# Editing a nanobody against TnpV

The target is the TnpV protein from Bacillota.

Target sequence: MAETFGIKYREENGIKYPVLEEEMNEEEIMAQLNRYGRRAAIHFKSLDPERYQVLLLNGKLFPMLQNIEKEAEEMHDHLMEQTVEKMRKTEQVRPEDTMAMASLRTQADMEVRRQVIEEMLQKLA

Starting nanobody (numbered sequentially, like the target): QVQLQESGGGLVQAGGSLRLSCAVSGITSSNYSVYWYRQAPGKQRELVAIIFSFGLTLYADSAKGRFTISRDNTKNTVYLQMDNLKPEDTAVYYCNARYGGEDYWGQGTQVTVSS

Predicted complex (target, then binder):
Amino acid sequence: MAETFGIKYREENGIKYPVLEEEMNEEEIMAQLNRYGRRAAIHFKSLDPERYQVLLLNGKLFPMLQNIEKEAEEMHDHLMEQTVEKMRKTEQVRPEDTMAMASLRTQADMEVRRQVIEEMLQKLA
Amino acid sequence: QVQLQESGGGLVQAGGSLRLSCAVSGITSSNYSVYWYRQAPGKQRELVAIIFSFGLTLYADSAKGRFTISRDNTKNTVYLQMDNLKPEDTAVYYCNARYGGEDYWGQGTQVTVSS
Repeated sequence: MAETFGIKYREENGIKYPVLEEEMNEEEIMAQLNRYGRRAAIHFKSLDPERYQVLLLNGKLFPMLQNIEKEAEEMHDHLMEQTVEKMRKTEQVRPEDTMAMASLRTQADMEVRRQVIEEMLQKLA
Repeated sequence: QVQLQESGGGLVQAGGSLRLSCAVSGITSSNYSVYWYRQAPGKQRELVAIIFSFGLTLYADSAKGRFTISRDNTKNTVYLQMDNLKPEDTAVYYCNARYGGEDYWGQGTQVTVSS
């Protein structure tokens, strides 16, 4: 298995400085995150900017945010199942009414997103 | 080898409390999620609560406000604190750990709530 076994160096004024292998910069990280991951990143940076910068520079920020957004999406899916069924019963929508069900799912998605964001931000605090 | 062991079940009066434990062995990190399910006789297994590796928690409507899921990473154990118990909470409670793309199940612990 070919691993990067050497540390890349750059020279400046005759002194060698180590260069970390191909790390994502902040813009690249944000572009690859989903809505939950981006919201978590923004909040974490505001909450603890020094720790955020350390994780960014050591390459651990993106893996951490990827895990958070993956788990947030899973929570979203479970909450959607609960919320759609509750709304369907409350509004007495028949499951075969595809137009009404689509409207319900859109409404549920908005509510579930708000709930997931609230929980996610609370755990980051 | 990953193993899960539930404990803390038993008989309790309505309005009482129980604390279930799910002891996880064979995983040396805290990078796993735990689901609590329950199954009453003649019914399908239903989700009760989830705690994700990041610490997000989710509760079924029947558990919300009464049950609290938590974890102690030093003991590699997840807890389900069940307060204000009702007869309809009577079931076998199972923990399920999701780690490395696999599901691991415990043997279950009986909770019985009397009136």

Every structure here, and every gain, loss or neutral effect, is a computational estimate rather than a measurement.

## Phe54 to Ser and Leu56 to Ile

In the nanobody's CDR2, Phe54 rests on target Ile68, Lys123 and Leu124, while Leu56 touches target Glu71, Ala72, Met75, Glu119 and Met120. Against the starting design, our initial reference, this mutant is a far poorer predicted binder. No reliable docking emerges. Lost nonpolar surface at 54 or awkward branching at 56 could be responsible.

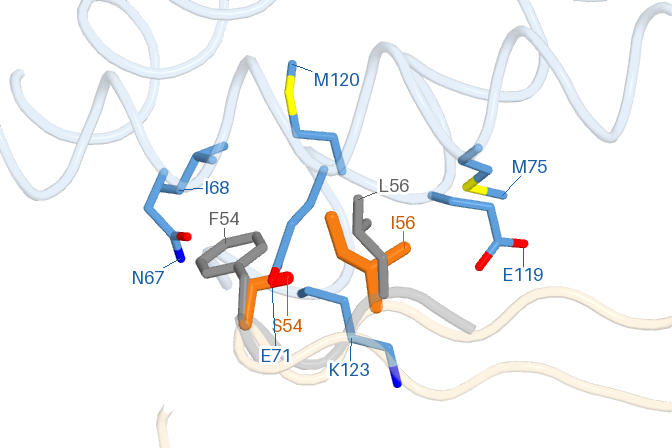
Phe54 to Ser and Leu56 to Ile, overlaid on the reference pose near target Ile68 and Met75, with old side chains gray, new ones orange and target residues blue. The close-ups each come from a single predicted structure, whose polar contacts are dashed; the text follows the consensus of the predictions, so the two can differ.

## Phe54 to Ile

Besides its side-chain packing, Phe54 hydrogen-bonds through its backbone to target Glu71. Predicted binding is improved, and this mutant becomes the reference. Ile54 keeps that bond and the contact with target Ile68. Nanobody Ser33 and Tyr59 gain hydrogen bonds to target Glu71 and Gln82, although Asp61 loses its salt bridge to target Lys86. A compact hydrophobe may let the loop settle more comfortably.

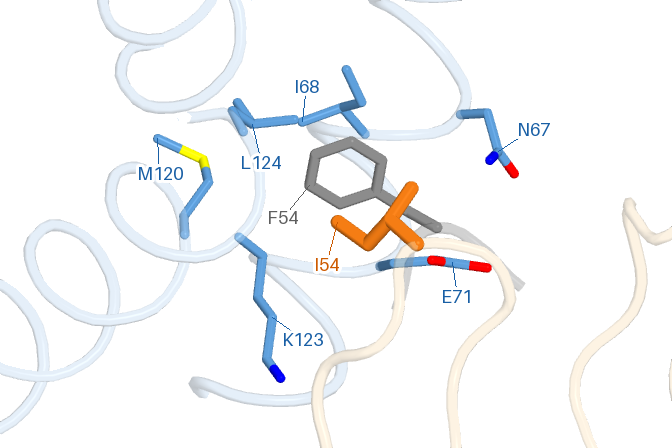
Phe54 to Ile, beside target Ile68, Glu71 and Leu124.

## Ser33 to Asn

Ser33, in CDR1, now hydrogen-bonds to target Glu71. The edit is predicted to impair binding severely, and the complex becomes uncertain. Asparagine can also donate hydrogen bonds, so its extra bulk is the likelier problem.

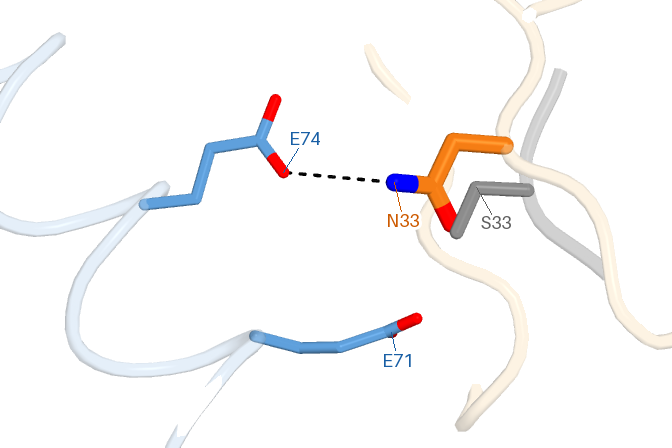
Ser33 to Asn, near target Glu71 and Glu74.

## Leu56 to Met and Gly100 to Tyr

In the reference, Leu56 lies against target Met75 and Glu119, while Gly100 in CDR3 has no persistent contact. The mutant ranks far higher, and both edits carry forward. Met56 additionally reaches target Glu71 and Met120, and neighbouring Thr57 gains a backbone hydrogen bond to target Glu119. Flexible methionine plausibly fits better between the target's helices. Tyr100 makes no lasting contact, but its contribution cannot be separated out.

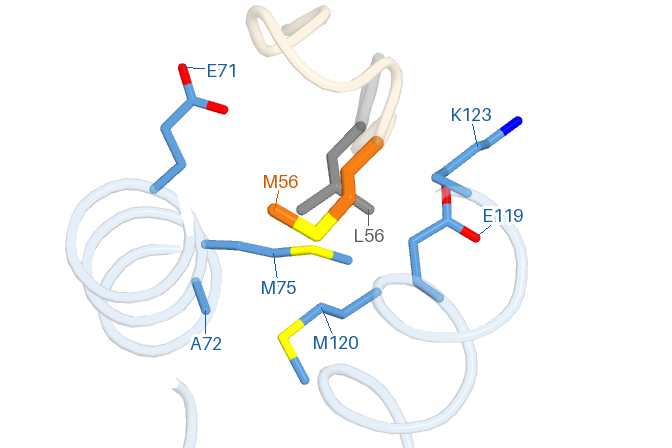
Leu56 to Met, among target Met75, Glu119 and Met120.

## Asn31 to Tyr and Phe52 to Gly

Asn31 in CDR1 only grazes target Asn67, whereas Phe52 in CDR2 covers target Glu71, Glu74 and Met75. This pair is expected to hurt binding, so the reference stays. Tyr31 does lean on Asn67, but Gly52 hardly reaches the target, and nanobody Ser33 and Ile54 lose their hydrogen bonds to Glu71. Removing the ring probably costs more than the new packing repays.

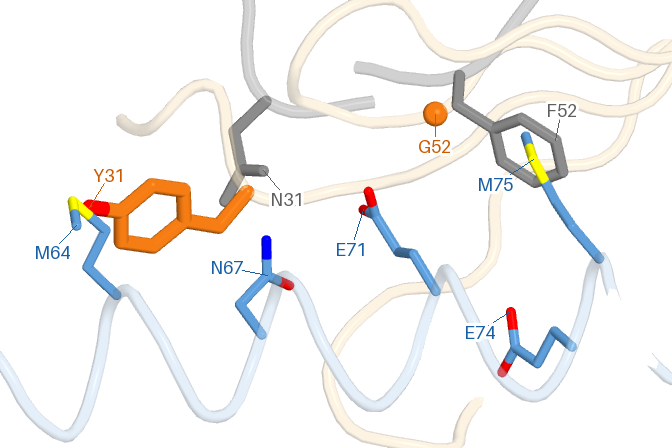
Asn31 to Tyr and Phe52 to Gly, facing target Asn67, Glu71 and Met75.

## Met56 to His and Leu58 to Ser

Met56 sits among target Glu71, Met75, Glu119 and Met120, and Leu58, further along CDR2, meets target His78 and Leu79. Predicted binding is sharply reduced. The mutant finds no dependable placement, perhaps because both edits put polar groups against largely greasy surface.

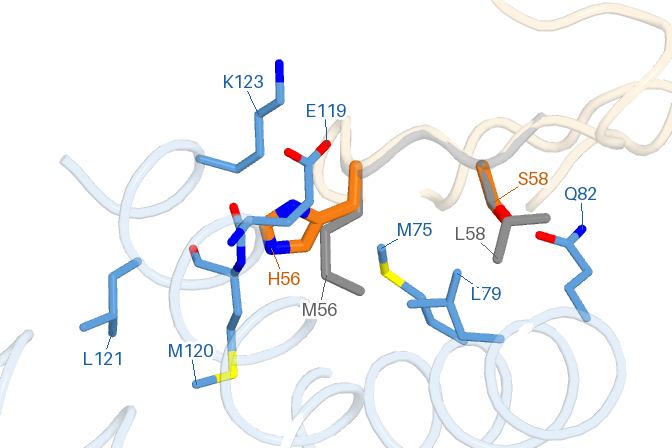
Met56 to His and Leu58 to Ser, overlaid on the reference pose near target Met75, Leu79 and Met120.

## Phe52 to Tyr and Leu58 to Phe

Phe52 spans target Glu71, Glu74 and Met75, and Leu58 contacts target His78 and Leu79. The result is a better predicted binder and the new reference. Tyr52 preserves the packing and adds hydrogen bonds to target Glu74 and the Met75 backbone, while Phe58 extends to target Gln82. Nanobody Ile54 picks up target Lys123 and Leu124, though it and Ser33 lose their bonds to Glu71. The hydroxyl, the larger side chain at 58, or both may account for the gain.

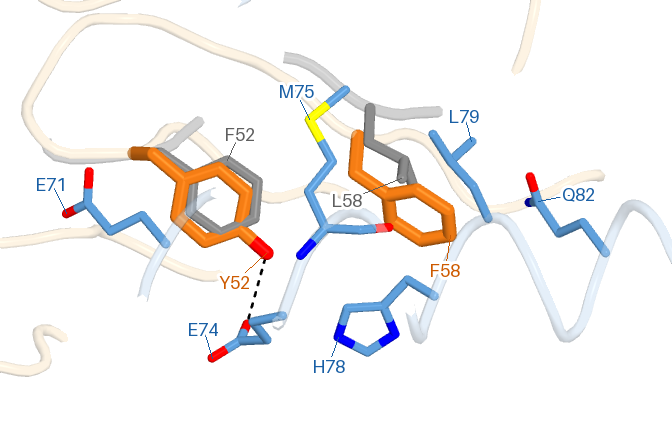
Phe52 to Tyr and Leu58 to Phe, along target Glu74, Met75, His78 and Gln82.

## Ile50 to His and Tyr52 to His

Ile50 in CDR2 touches target His78, and Tyr52 both packs and hydrogen-bonds around target Glu74 and Met75. The mutant ranks far below the reference, with no trustworthy binding mode. Histidine is more polar than isoleucine and shorter than tyrosine, so either site could suffer.

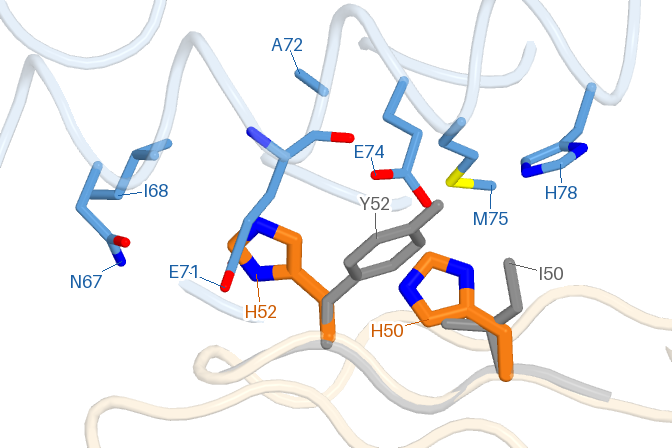
Ile50 to His and Tyr52 to His, overlaid on the reference pose near target Glu74, Met75 and His78.

## Tyr52 to Lys

The Tyr52 ring lies across target Met75 and the acidic Glu71 and Glu74. Lysine is predicted to impair binding heavily, leaving the docking unresolved. Complementary charge apparently cannot replace a broad, flat ring, and partly burying that charge may be costly.

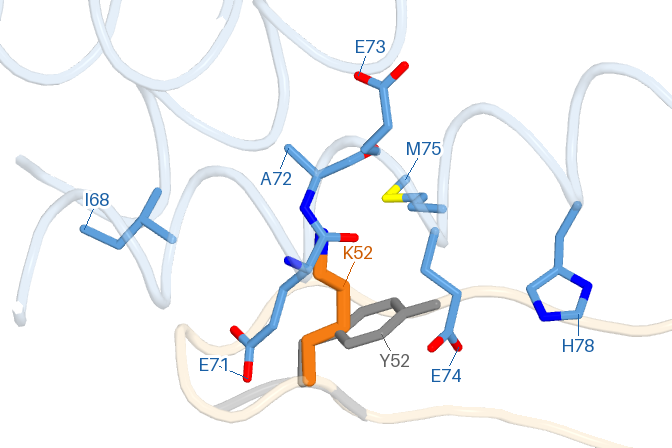
Tyr52 to Lys, overlaid on the reference pose near target Glu71, Glu74 and Met75.

## Asn31 to Gln

In the current reference, Asn31 hydrogen-bonds to target Asn67. Predicted binding is essentially unchanged, and Asn31 stays. The longer Gln31 merely brushes Asn67, which suggests that this bond contributes little.

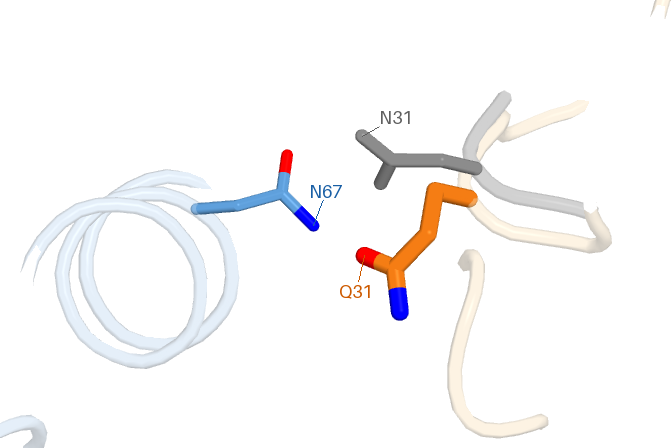
Asn31 to Gln, beside target Asn67.

## Tyr52 to Met and Arg98 to Tyr

Tyr52 hydrogen-bonds to target Glu74 and Met75, and Arg98 in CDR3 forms a salt bridge with the same glutamate. This mutant is a much poorer predicted binder. Met52 retains the packing without the hydrogen bonds, and Tyr98 only skims target Lys70. Stripping Glu74 of these polar partners is a plausible cause, though nanobody Ile54 also loses target Lys123 and Leu124.

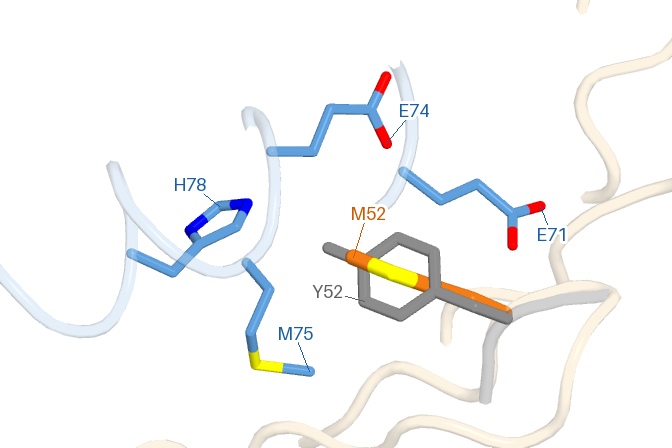
Tyr52 to Met, against target Glu71, Glu74 and Met75.

## Tyr52 to Asp and Phe58 to Pro

These rings cover one target helix, Tyr52 at Glu71, Glu74 and Met75, and Phe58 at His78, Leu79 and Gln82. The edits are expected to hurt binding badly, and no convincing complex forms. Aspartate would face like charges, while proline removes a ring's worth of reach and may distort the nanobody's strand.

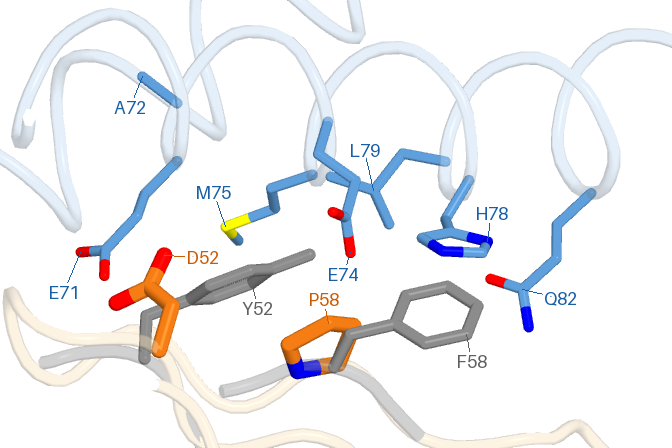
Tyr52 to Asp and Phe58 to Pro, overlaid on the reference pose near target Glu71, Glu74 and His78.

## Ile54 to Asn

Ile54 nestles against target Ile68, Lys123 and Leu124. The mutant ranks lower. The nanobody docks differently, with Asn54 touching target Glu119 and hydrogen-bonding to it through the backbone. Together with the earlier serine mutant, this suggests that position 54 needs a hydrophobe to hold the pose.

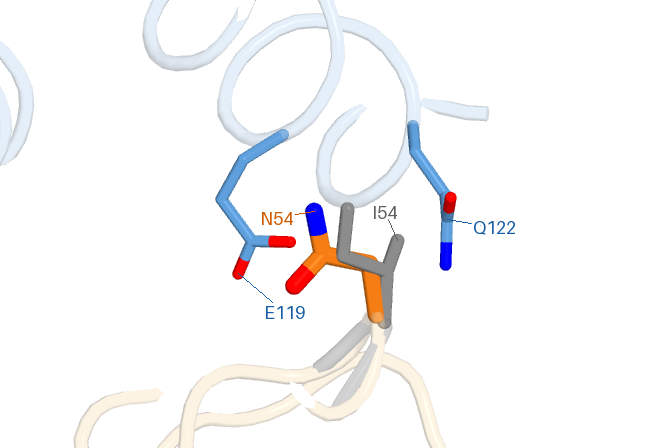
Ile54 to Asn near target Glu119 and Gln122, with the old nanobody laid onto the new pose.

## Tyr35 to Phe

Tyr35 in CDR1 presses against target Glu74 and hydrogen-bonds to it. The effect on predicted binding is about neutral, so the reference stands. Phe35 keeps the packing, but the hydrogen bond disappears, as does the one from nanobody Tyr52 to Glu74. Those bonds seem dispensable, at least while nanobody Arg98 remains.

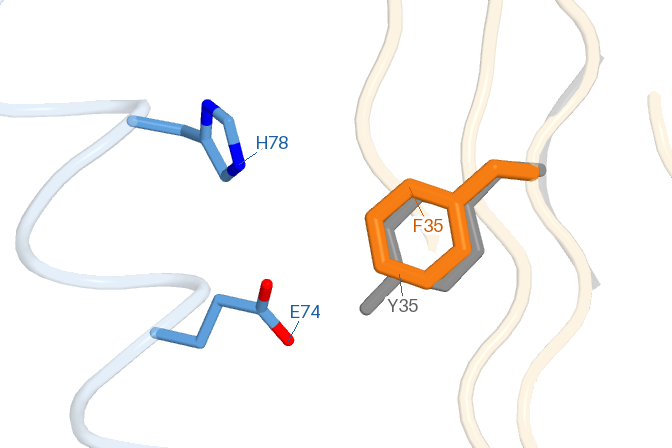
Tyr35 to Phe, near target Glu74 and His78.

## Tyr52 to Arg and Phe58 to His

Tyr52 borders target Glu71, Glu74 and Met75, while Phe58 covers target His78, Leu79 and Gln82. Predicted binding is greatly reduced, and the nanobody's position is unclear. Arginine probably shares lysine's difficulty at 52, and histidine may be too polar for target Leu79.

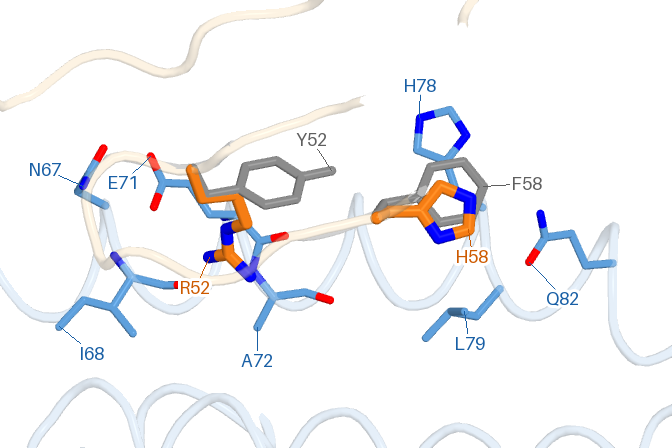
Tyr52 to Arg and Phe58 to His, overlaid on the reference pose near target Glu71, His78 and Leu79.

## Thr57 to Tyr and Phe58 to Leu

Thr57 in CDR2 hydrogen-bonds through its backbone to target Glu119, and Phe58 reaches from target His78 to Gln82. The mutant ranks much lower. Tyr57 loses that bond and makes only glancing contact with target Met75 and Lys123. Leu58 touches target Met75 and His78 but misses Leu79 and Gln82, and nanobody Asp61 loses its bond to Gln82. Leucine served in earlier references, so the bulky Tyr57 may well share the blame.

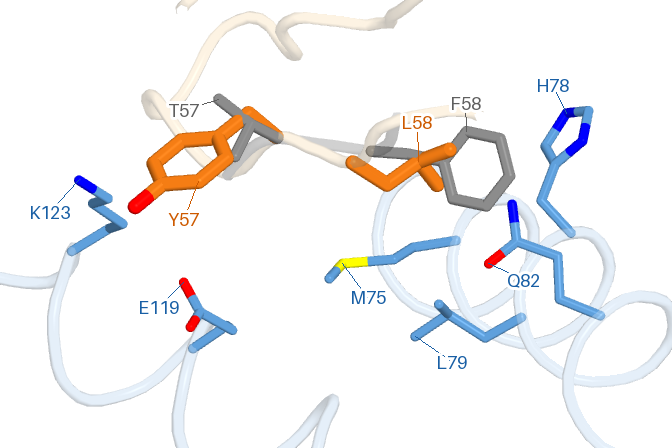
Thr57 to Tyr and Phe58 to Leu, near target Met75, His78, Gln82 and Glu119.

## What TnpV wants from a binder

The best design combines Phe52 to Tyr, Phe54 to Ile, Leu56 to Met, Leu58 to Phe and Gly100 to Tyr. It is a far better predicted binder than the start, with a confidently modelled interface.

Final nanobody: QVQLQESGGGLVQAGGSLRLSCAVSGITSSNYSVYWYRQAPGKQRELVAIIYSIGMTFYADSAKGRFTISRDNTKNTVYLQMDNLKPEDTAVYYCNARYYGEDYWGQGTQVTVSS

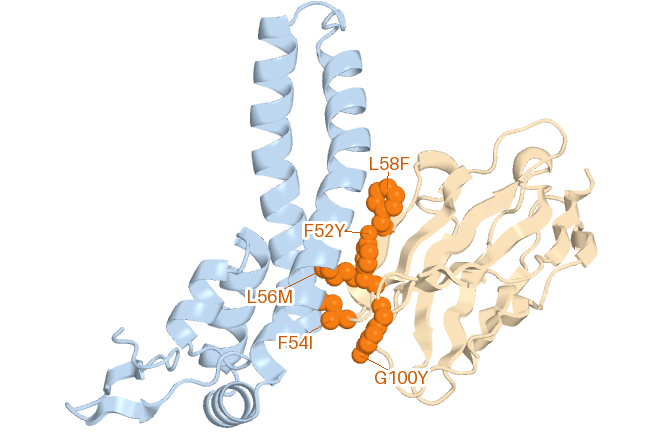
The final complex, with the target pale blue, the nanobody pale orange and the changed side chains as orange spheres.

The predictions favor a largely hydrophobic CDR2 laid across the target's helices. Position 52 prefers an aromatic ring, tyrosine or phenylalanine, over target Glu71, Glu74 and Met75. Position 54 suits a compact hydrophobe against target Ile68 and Leu124. The best design places flexible methionine at 56, between target Met75 and Met120, and phenylalanine at 58, over target His78, Leu79 and Gln82, though neither is tested alone.

Around this core, it keeps nanobody Ser53 bonded to target Asn67 and Glu71, the Thr57 backbone bonded to target Glu119, and Arg98 paired with target Glu74. Nanobody positions 31 and 35 tolerate conservative edits. The predictions argue against enlarging Ser33, putting polar side chains at 54, 56 or 58, and trading the ring at 52 for a charge, even one that complements the nearby glutamates.